User: What is the target?

Expert: It is a Streptomyces protein containing an alpha-L-rhamnosidase C-terminal domain, and the sequence may cover just one domain.

Target: DWMFQNIGGLSAVEPGYKRSRIAPVPGGDLTRGSGSLHTVHGLLSSRWTDRDGVFTLKVTVPVNTVAEVHVPADTRRAVTEGGRPADKAKGVRFLRMEHGAAVFQVGSGTYDFAAGPDSH

User: Where is the site? I'm starting from this 91-residue minibinder: QEEEVYYRVIPLEGATRFSAIVYRPGTKEKITVFPIPVSEIPAEMSFSLEFKDGDEFSLRVRYDPETKRVVVRARSKSPKPRLTVEFILER

Computed backbone of the complex, before any changes:
Amino acid sequence: DWMFQNIGGLSAVEPGYKRSRIAPVPGGDLTRGSGSLHTVHGLLSSRWTDRDGVFTLKVTVPVNTVAEVHVPADTRRAVTEGGRPADKAKGVRFLRMEHGAAVFQVGSGTYDFAAGPDSH
Amino acid sequence: QEEEVYYRVIPLEGATRFSAIVYRPGTKEKITVFPIPVSEIPAEMSFSLEFKDGDEFSLRVRYDPETKRVVVRARSKSPKPRLTVEFILER
């Protein structure tokens, strides 16, 4: 059983992608990746970049669905969404830190996550 | 300048699960969709990567529920594949 299963970091937590997991695995010799699934609820997609120590992740979540978004980061404070701290962003709920990522729950919509060195 | 480096039409009649496994040459790193019940396969799935040296790889999987076939296409800037694609069907 492969614990690391994704197409561009996209997988179903509930049938039909009613609840999804968006967990890209950047690193190695990769600078960009993307994935999309045309589900029965609509388009589920992600696009990430990993350049100059800054990770970005743009996600699209279909109407009437929810997603768990895993953003590679050392701390939740390193993560923004829409230019704001992610744990204070509208529609974004912090769940936990897990295996080098901050995990957020989001509903339908488009979200722009970023994580990098805590820039101060 | 991309080249089609992989093309396959896979009949899924009789199968209940479908898995796609993508391997990175020389690293054993895998990308897989496993298991996916055939009843839950999206109409289209796509995936792309960009490497530090500027090489690119993309994979597109289309499912036709009327014929129960999956069409898989992969393209790369490199004519030699940087990834290996394997499929597993289960009954």

Expert: The site centers on the target strand from Thr31 to His38, with loops around Gln5 to Gly8, Tyr17, Asp29 and Leu30. The binder's fourth strand, Ala43 to Phe51, pairs with that strand through backbone hydrogen bonds, while its third lies against target Gln5 to Ile7. All structures and binding changes here are computed, and none is confirmed by measurement.

User: Does V33L with M45E weaken or strengthen binding?

Expert: It is predicted to weaken it, so the start remains the running best. Binder Val33 rests against target Asn6 and Ile7, whereas leucine only grazes Ile7. Glu45 keeps methionine's contact with target Leu37, but a charge beside that hydrophobic residue is probably unfavorable.

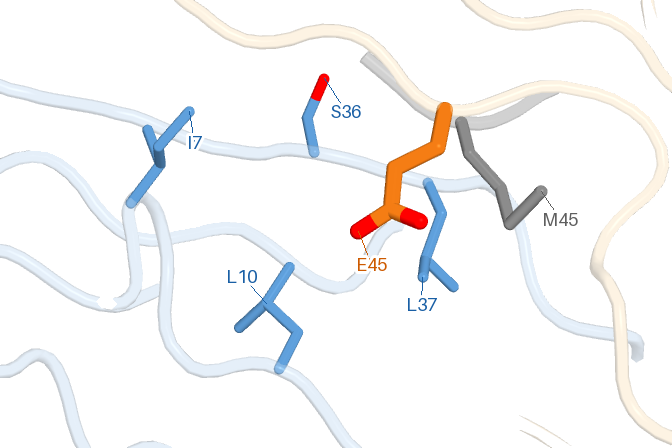
M45E near target Ile7 and Leu37, with the old side chain gray, the new one orange and target residues blue. Only one of the repeated predictions is pictured each time, with dashes for its possible hydrogen bonds; a bond that most other predictions lack is treated as absent in the text.

User: Would swapping the running best for the R17H, F47N mutant improve our hit?

Expert: No, it is a predicted setback. Binder position 17 has no consistent target contact either way. Phe47 covers target Ile7 and Gly8, while the smaller, polar asparagine retains only Ile7, perhaps leaving that surface poorly filled.

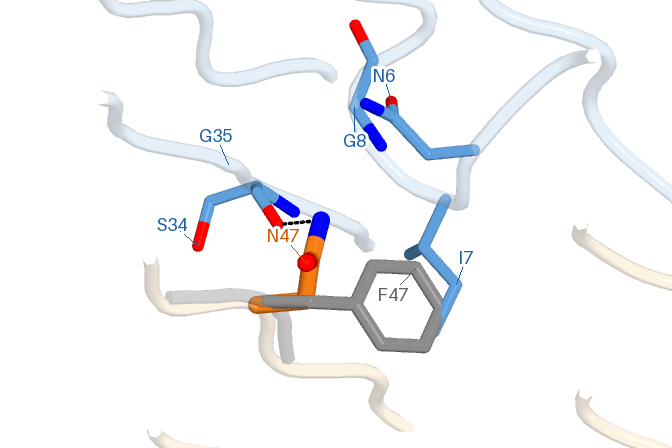
F47N beside target Ile7 and Gly8.

User: Does K30V with L49R disrupt association?

Expert: Yes, modelled association is disrupted. Binder position 30 loses a faint contact with target Phe4. Arg49 keeps leucine's contact with target Leu30 and adds Trp48, but these nonpolar neighbors probably accommodate a charge poorly.

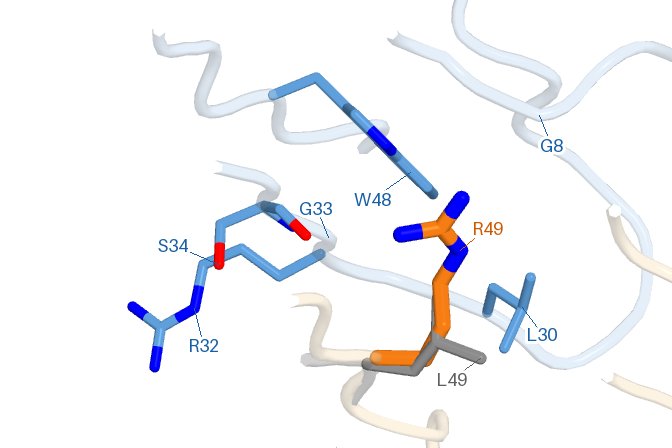
L49R near target Leu30 and Trp48.

User: Should I expect K30P with F34S to leave binding intact, or change it?

Expert: Expect it intact, with no gain to carry forward. Binder Pro30 skims target Trp2, Met3 and Gln5 instead of Phe4. Ser34 gives up phenylalanine's contact with target Gln5 and just brushes Asn6, suggesting that the ring is dispensable here.

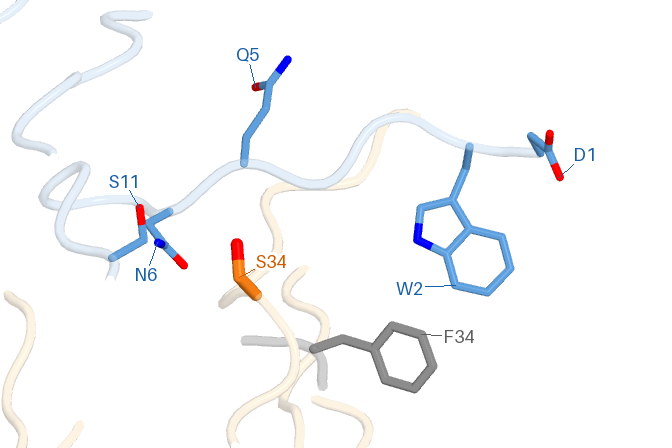
F34S near target Gln5 and Asn6.

User: How would P42S with L49Q change the interaction?

Expert: It is predicted to weaken it. Binder Pro42 lies against target Tyr17 and Leu37, but serine merely grazes His38. The pose shifts, and binder Ala43 loses its backbone bond to that histidine. Gln49 still meets target Leu30, though a polar amide probably suits it less than leucine.

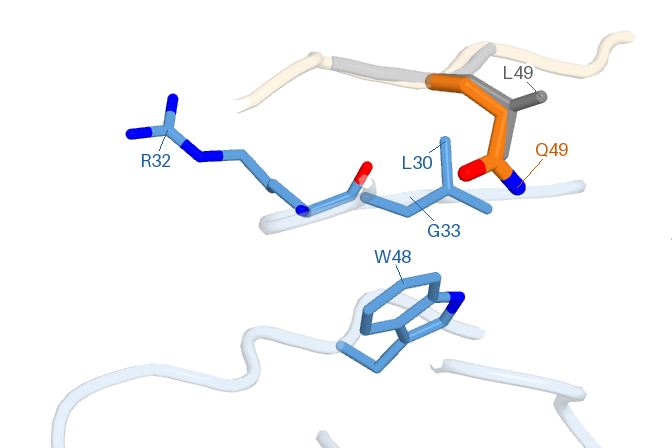
L49Q near target Leu30 and Trp48.

User: Is V33I with S46N an upgrade?

Expert: Yes, a predicted upgrade, and this mutant becomes the running best. The contacts don't explain why. Binder Ile33 only brushes target Asn6, where valine engages Asn6 and Ile7. Asn46 keeps the backbone bond to target Ser36 but lacks serine's additional hydrogen bond in this model. Neither mutation can be credited alone.

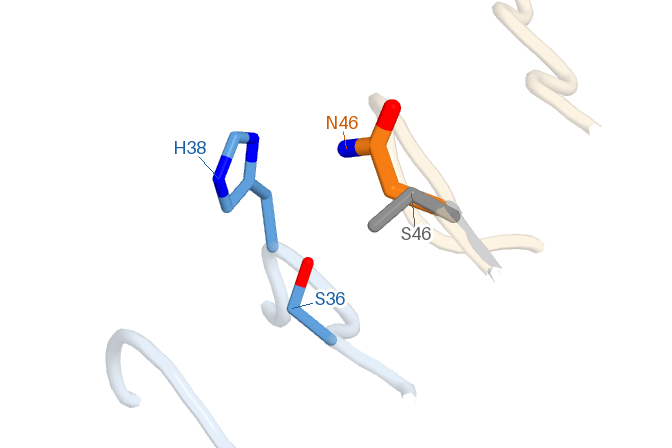
S46N beside target Ser36 and His38.

User: Does K30F with E44D weaken or strengthen binding?

Expert: Neither; predicted binding is steady, and the running best stays. Binder Phe30 meets target Trp2 more lightly than lysine does. Asp44 preserves glutamate's backbone bond and packing with target His38, so the shorter acid seems sufficient.

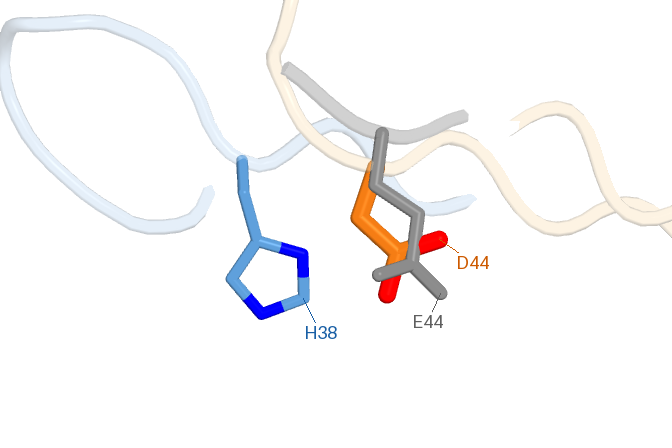
E44D beside target His38.

User: Would swapping the running best for the K30F, K52L mutant improve our hit?

Expert: No, the prediction is a setback. Binder position 30 still contacts target Trp2. Leu52 retains lysine's contacts with target Asp29 and Thr31 but cannot hydrogen-bond to the Gly28 backbone. Since K30F is tolerated alongside E44D, suspicion falls on losing the lysine near acidic Asp29.

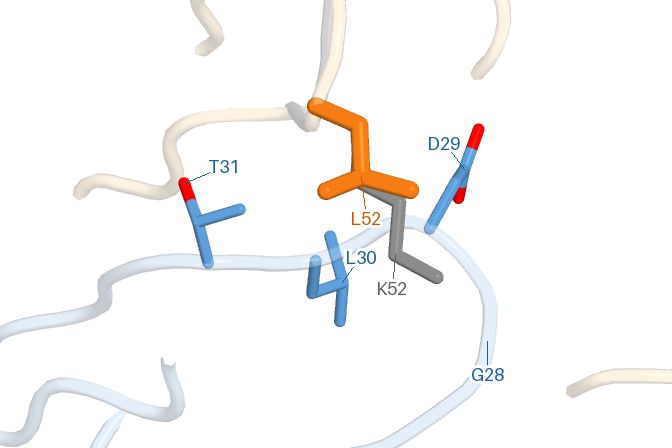
K52L near target Gly28, Asp29 and Thr31.

User: Does N46G with E50A disrupt association?

Expert: Yes, in the prediction it does. Both binder positions keep their backbone bonds, but Ala50 forfeits glutamate's salt bridge with target Arg32. Binder Glu56 picks up that arginine, apparently without compensating. Glycine at 46 may also loosen the pairing strand.

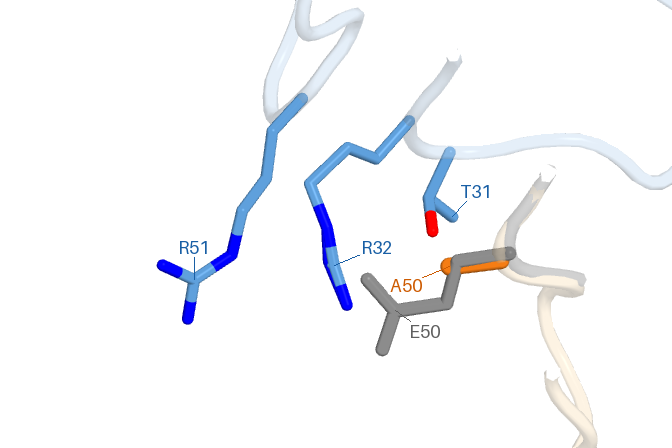
E50A near target Thr31, Arg32 and Arg51.

User: Should I expect V5R with F51W to leave binding intact, or change it?

Expert: Expect a change for the better, making this the running best. Binder position 5 makes no lasting target contact before or after. Trp51 meets target Asp29 and Leu30 as phenylalanine does, and its larger ring plausibly covers them better, though the mutations aren't separated. Hydrogen bonds also appear from binder Ile33 to target Ile7 and from binder Glu40 to target Tyr17, while the bond to target Gly28 disappears.

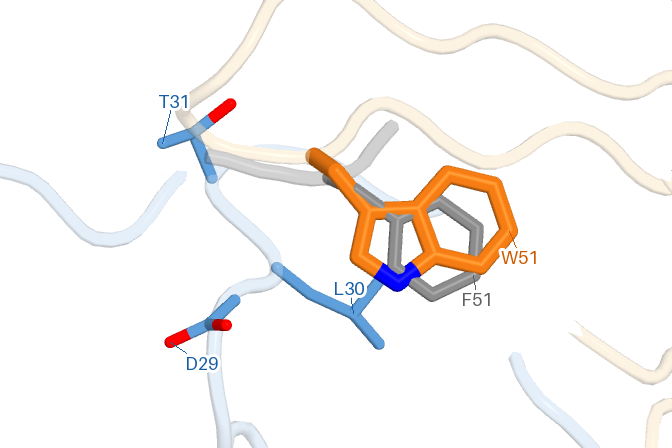
F51W beside target Asp29 and Leu30.

User: How would I36T with E86S change the interaction?

Expert: It would weaken the computed interaction, for reasons the contacts don't show. Binder position 36 only skims target Tyr17 with either side chain, and position 86 has no regular contact.

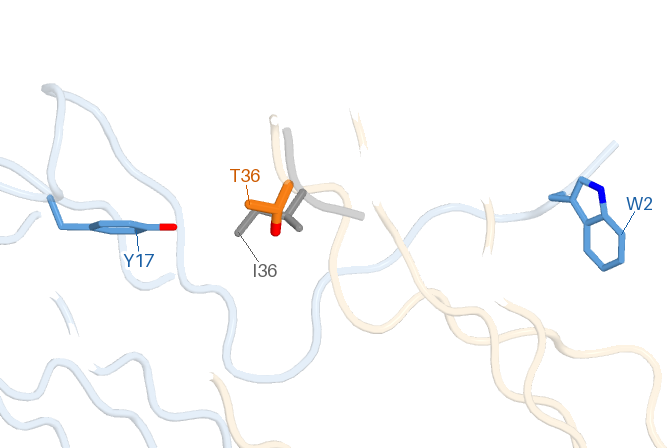
I36T near target Trp2 and Tyr17.

User: Is I31L with I33D an upgrade?

Expert: No, a predicted downgrade. Binder position 31 trades light contacts with target Ile7 and Leu30 for one with Gln5. Asp33 loses isoleucine's backbone bond to target Ile7 and sits against Phe4. Aspartate favors strands less than isoleucine does and is probably ill suited to those hydrophobic neighbors.

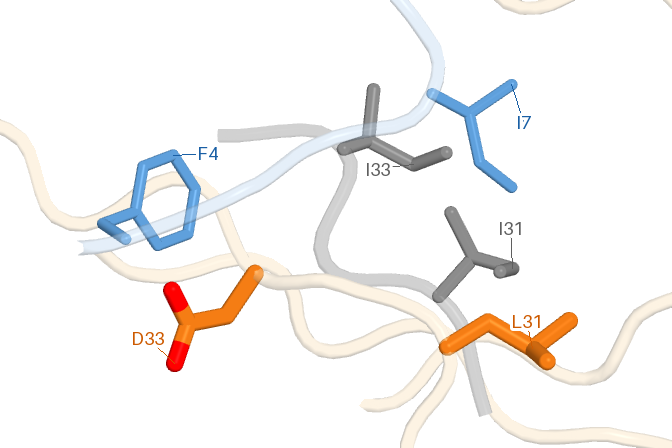
I33D and I31L near target Phe4 and Ile7, with the old binder laid onto the new pose.

User: Does E40R with P42W weaken or strengthen binding?

Expert: It greatly weakens predicted binding. Binder Arg40 loses glutamate's hydrogen bond to target Tyr17, and Trp42 meets target Val40 instead of proline's partner, Leu37. Binder Ala43 also loses its backbone bond to target His38, suggesting that the altered loop unsettles this end of the strand pairing.

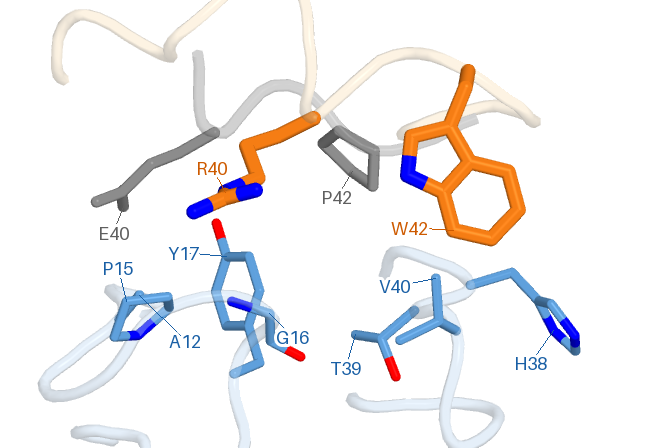
E40R and P42W near target Tyr17, His38 and Val40.

User: Would swapping the running best for the I36M, W51N mutant improve our hit?

Expert: No, it is a modelled setback. Binder Met36 grazes target Tyr17 just as isoleucine does. Asn51 still contacts target Asp29 and Leu30 and adds a hydrogen bond to Asp29, but binder Leu49 loses touch with Leu30. The new bond probably cannot replace a broad aromatic surface.

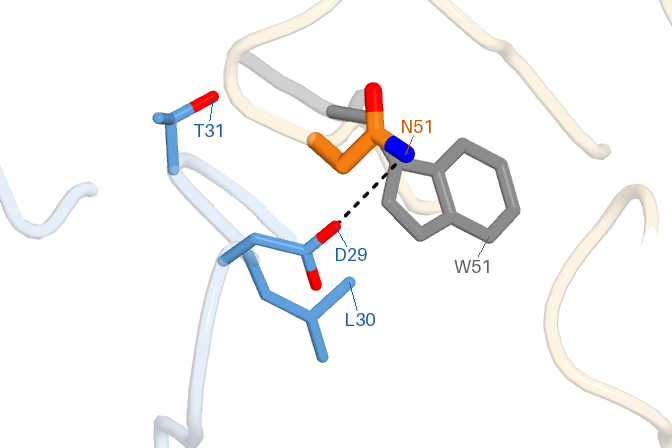
W51N beside target Asp29 and Leu30.

User: Does F34Y with F47L disrupt association?

Expert: Yes, predicted association suffers. Binder position 34 moves from target Asn6 to Gln5. In the running best, Phe47 lies against target Asn6 and Gly35, whereas leucine only brushes Gly8, Ser34 and Gly35. Glycines leave room that a flat ring may fill better.

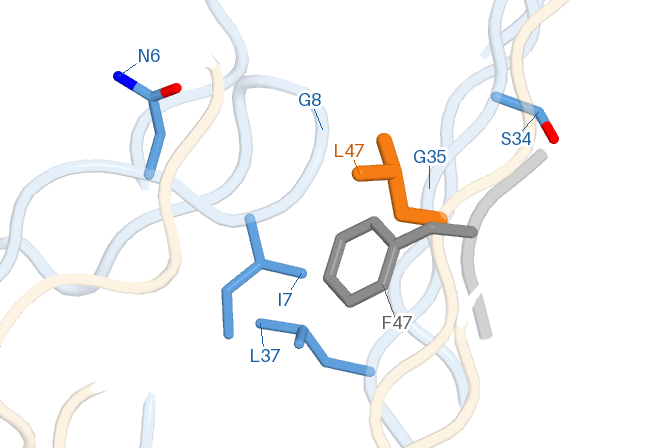
F47L near target Asn6, Gly8, Ser34 and Gly35.

User: Should I expect R24Y with W51L to leave binding intact, or change it?

Expert: Expect a large change for the worse. Binder Tyr24 loses arginine's faint contact with target Asp29 and removes a positive charge near it. Leu51 keeps tryptophan's contact with Asp29 but loses target Leu30, suggesting that hydrophobicity alone is not enough here.

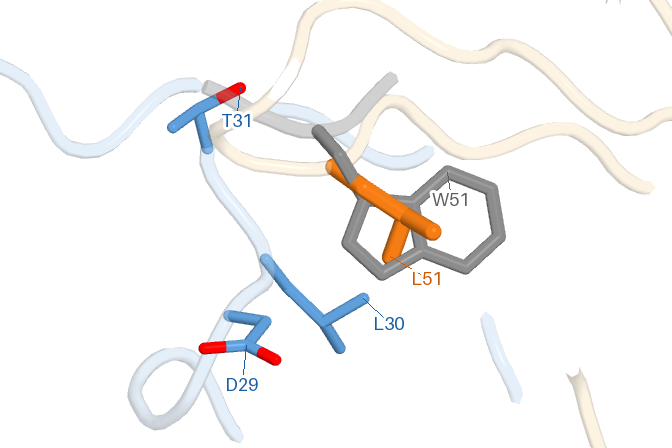
W51L beside target Asp29 and Leu30.

User: How would T32Y with K52S change the interaction?

Expert: It would sharply weaken the modelled interaction. Binder Thr32 skims target Gln5 to Ile7, while bulky tyrosine meets Phe4 instead, and neighboring binder Ile33 loses its backbone bond to Ile7. Ser52 stays bonded to target Asp29 but gives up lysine's charge and its contact with Thr31. Either mutation could be responsible.

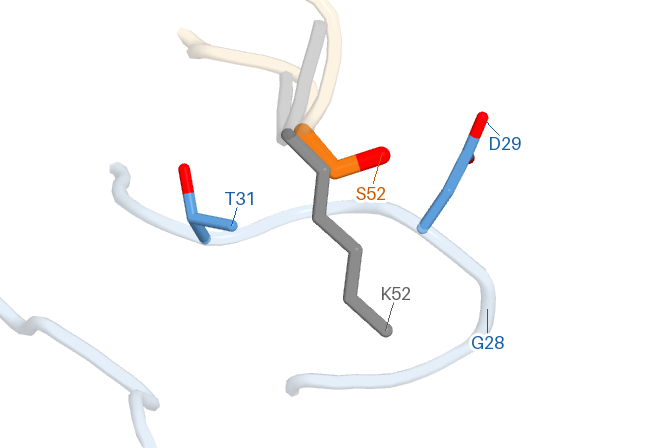
K52S near target Asp29 and Thr31.

User: Which design is best overall?

Expert: The one carrying V5R, V33I, S46N and F51W. It is predicted to bind far better than the start, with a confidently modelled interface.

Final design: QEEERYYRVIPLEGATRFSAIVYRPGTKEKITIFPIPVSEIPAEMNFSLEWKDGDEFSLRVRYDPETKRVVVRARSKSPKPRLTVEFILER

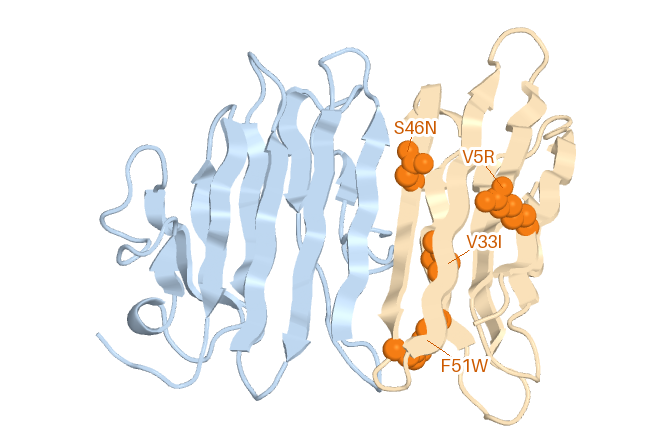
The whole final complex, with the target pale blue, the binder pale orange and side chains that differ from the start as orange spheres.

User: What does this target want from a binder?

Expert: The predictions favor continuous backbone pairing between binder residues 43 to 52 and the target stretch from His38 back to Asp29. Because mutations come in pairs, individual preferences are inferences.

Along that stretch, they favor hydrophobic side chains: Met45 against target Leu37, aromatic Phe47 against target Asn6 and Gly35, Leu49 against target Ile7 and Leu30, and a large ring, Trp51, over target Asp29 and Leu30. Binder Glu50 complements target Arg32, and binder Lys52 suits target Asp29. Compact Pro42 beside target Leu37 is preferred too, as are Ile33 and Asn46 together. Binder positions 30, 34 and 44 tolerate some change.

The predictions argue against polar or charged replacements at binder positions 45, 47 and 49, losing the ring at 47 or 51, and removing the charge at 50 or 52. They also disfavor leucine or aspartate at 33, and bulky residues at 32 or 42, where neighboring backbone bonds seem easily lost.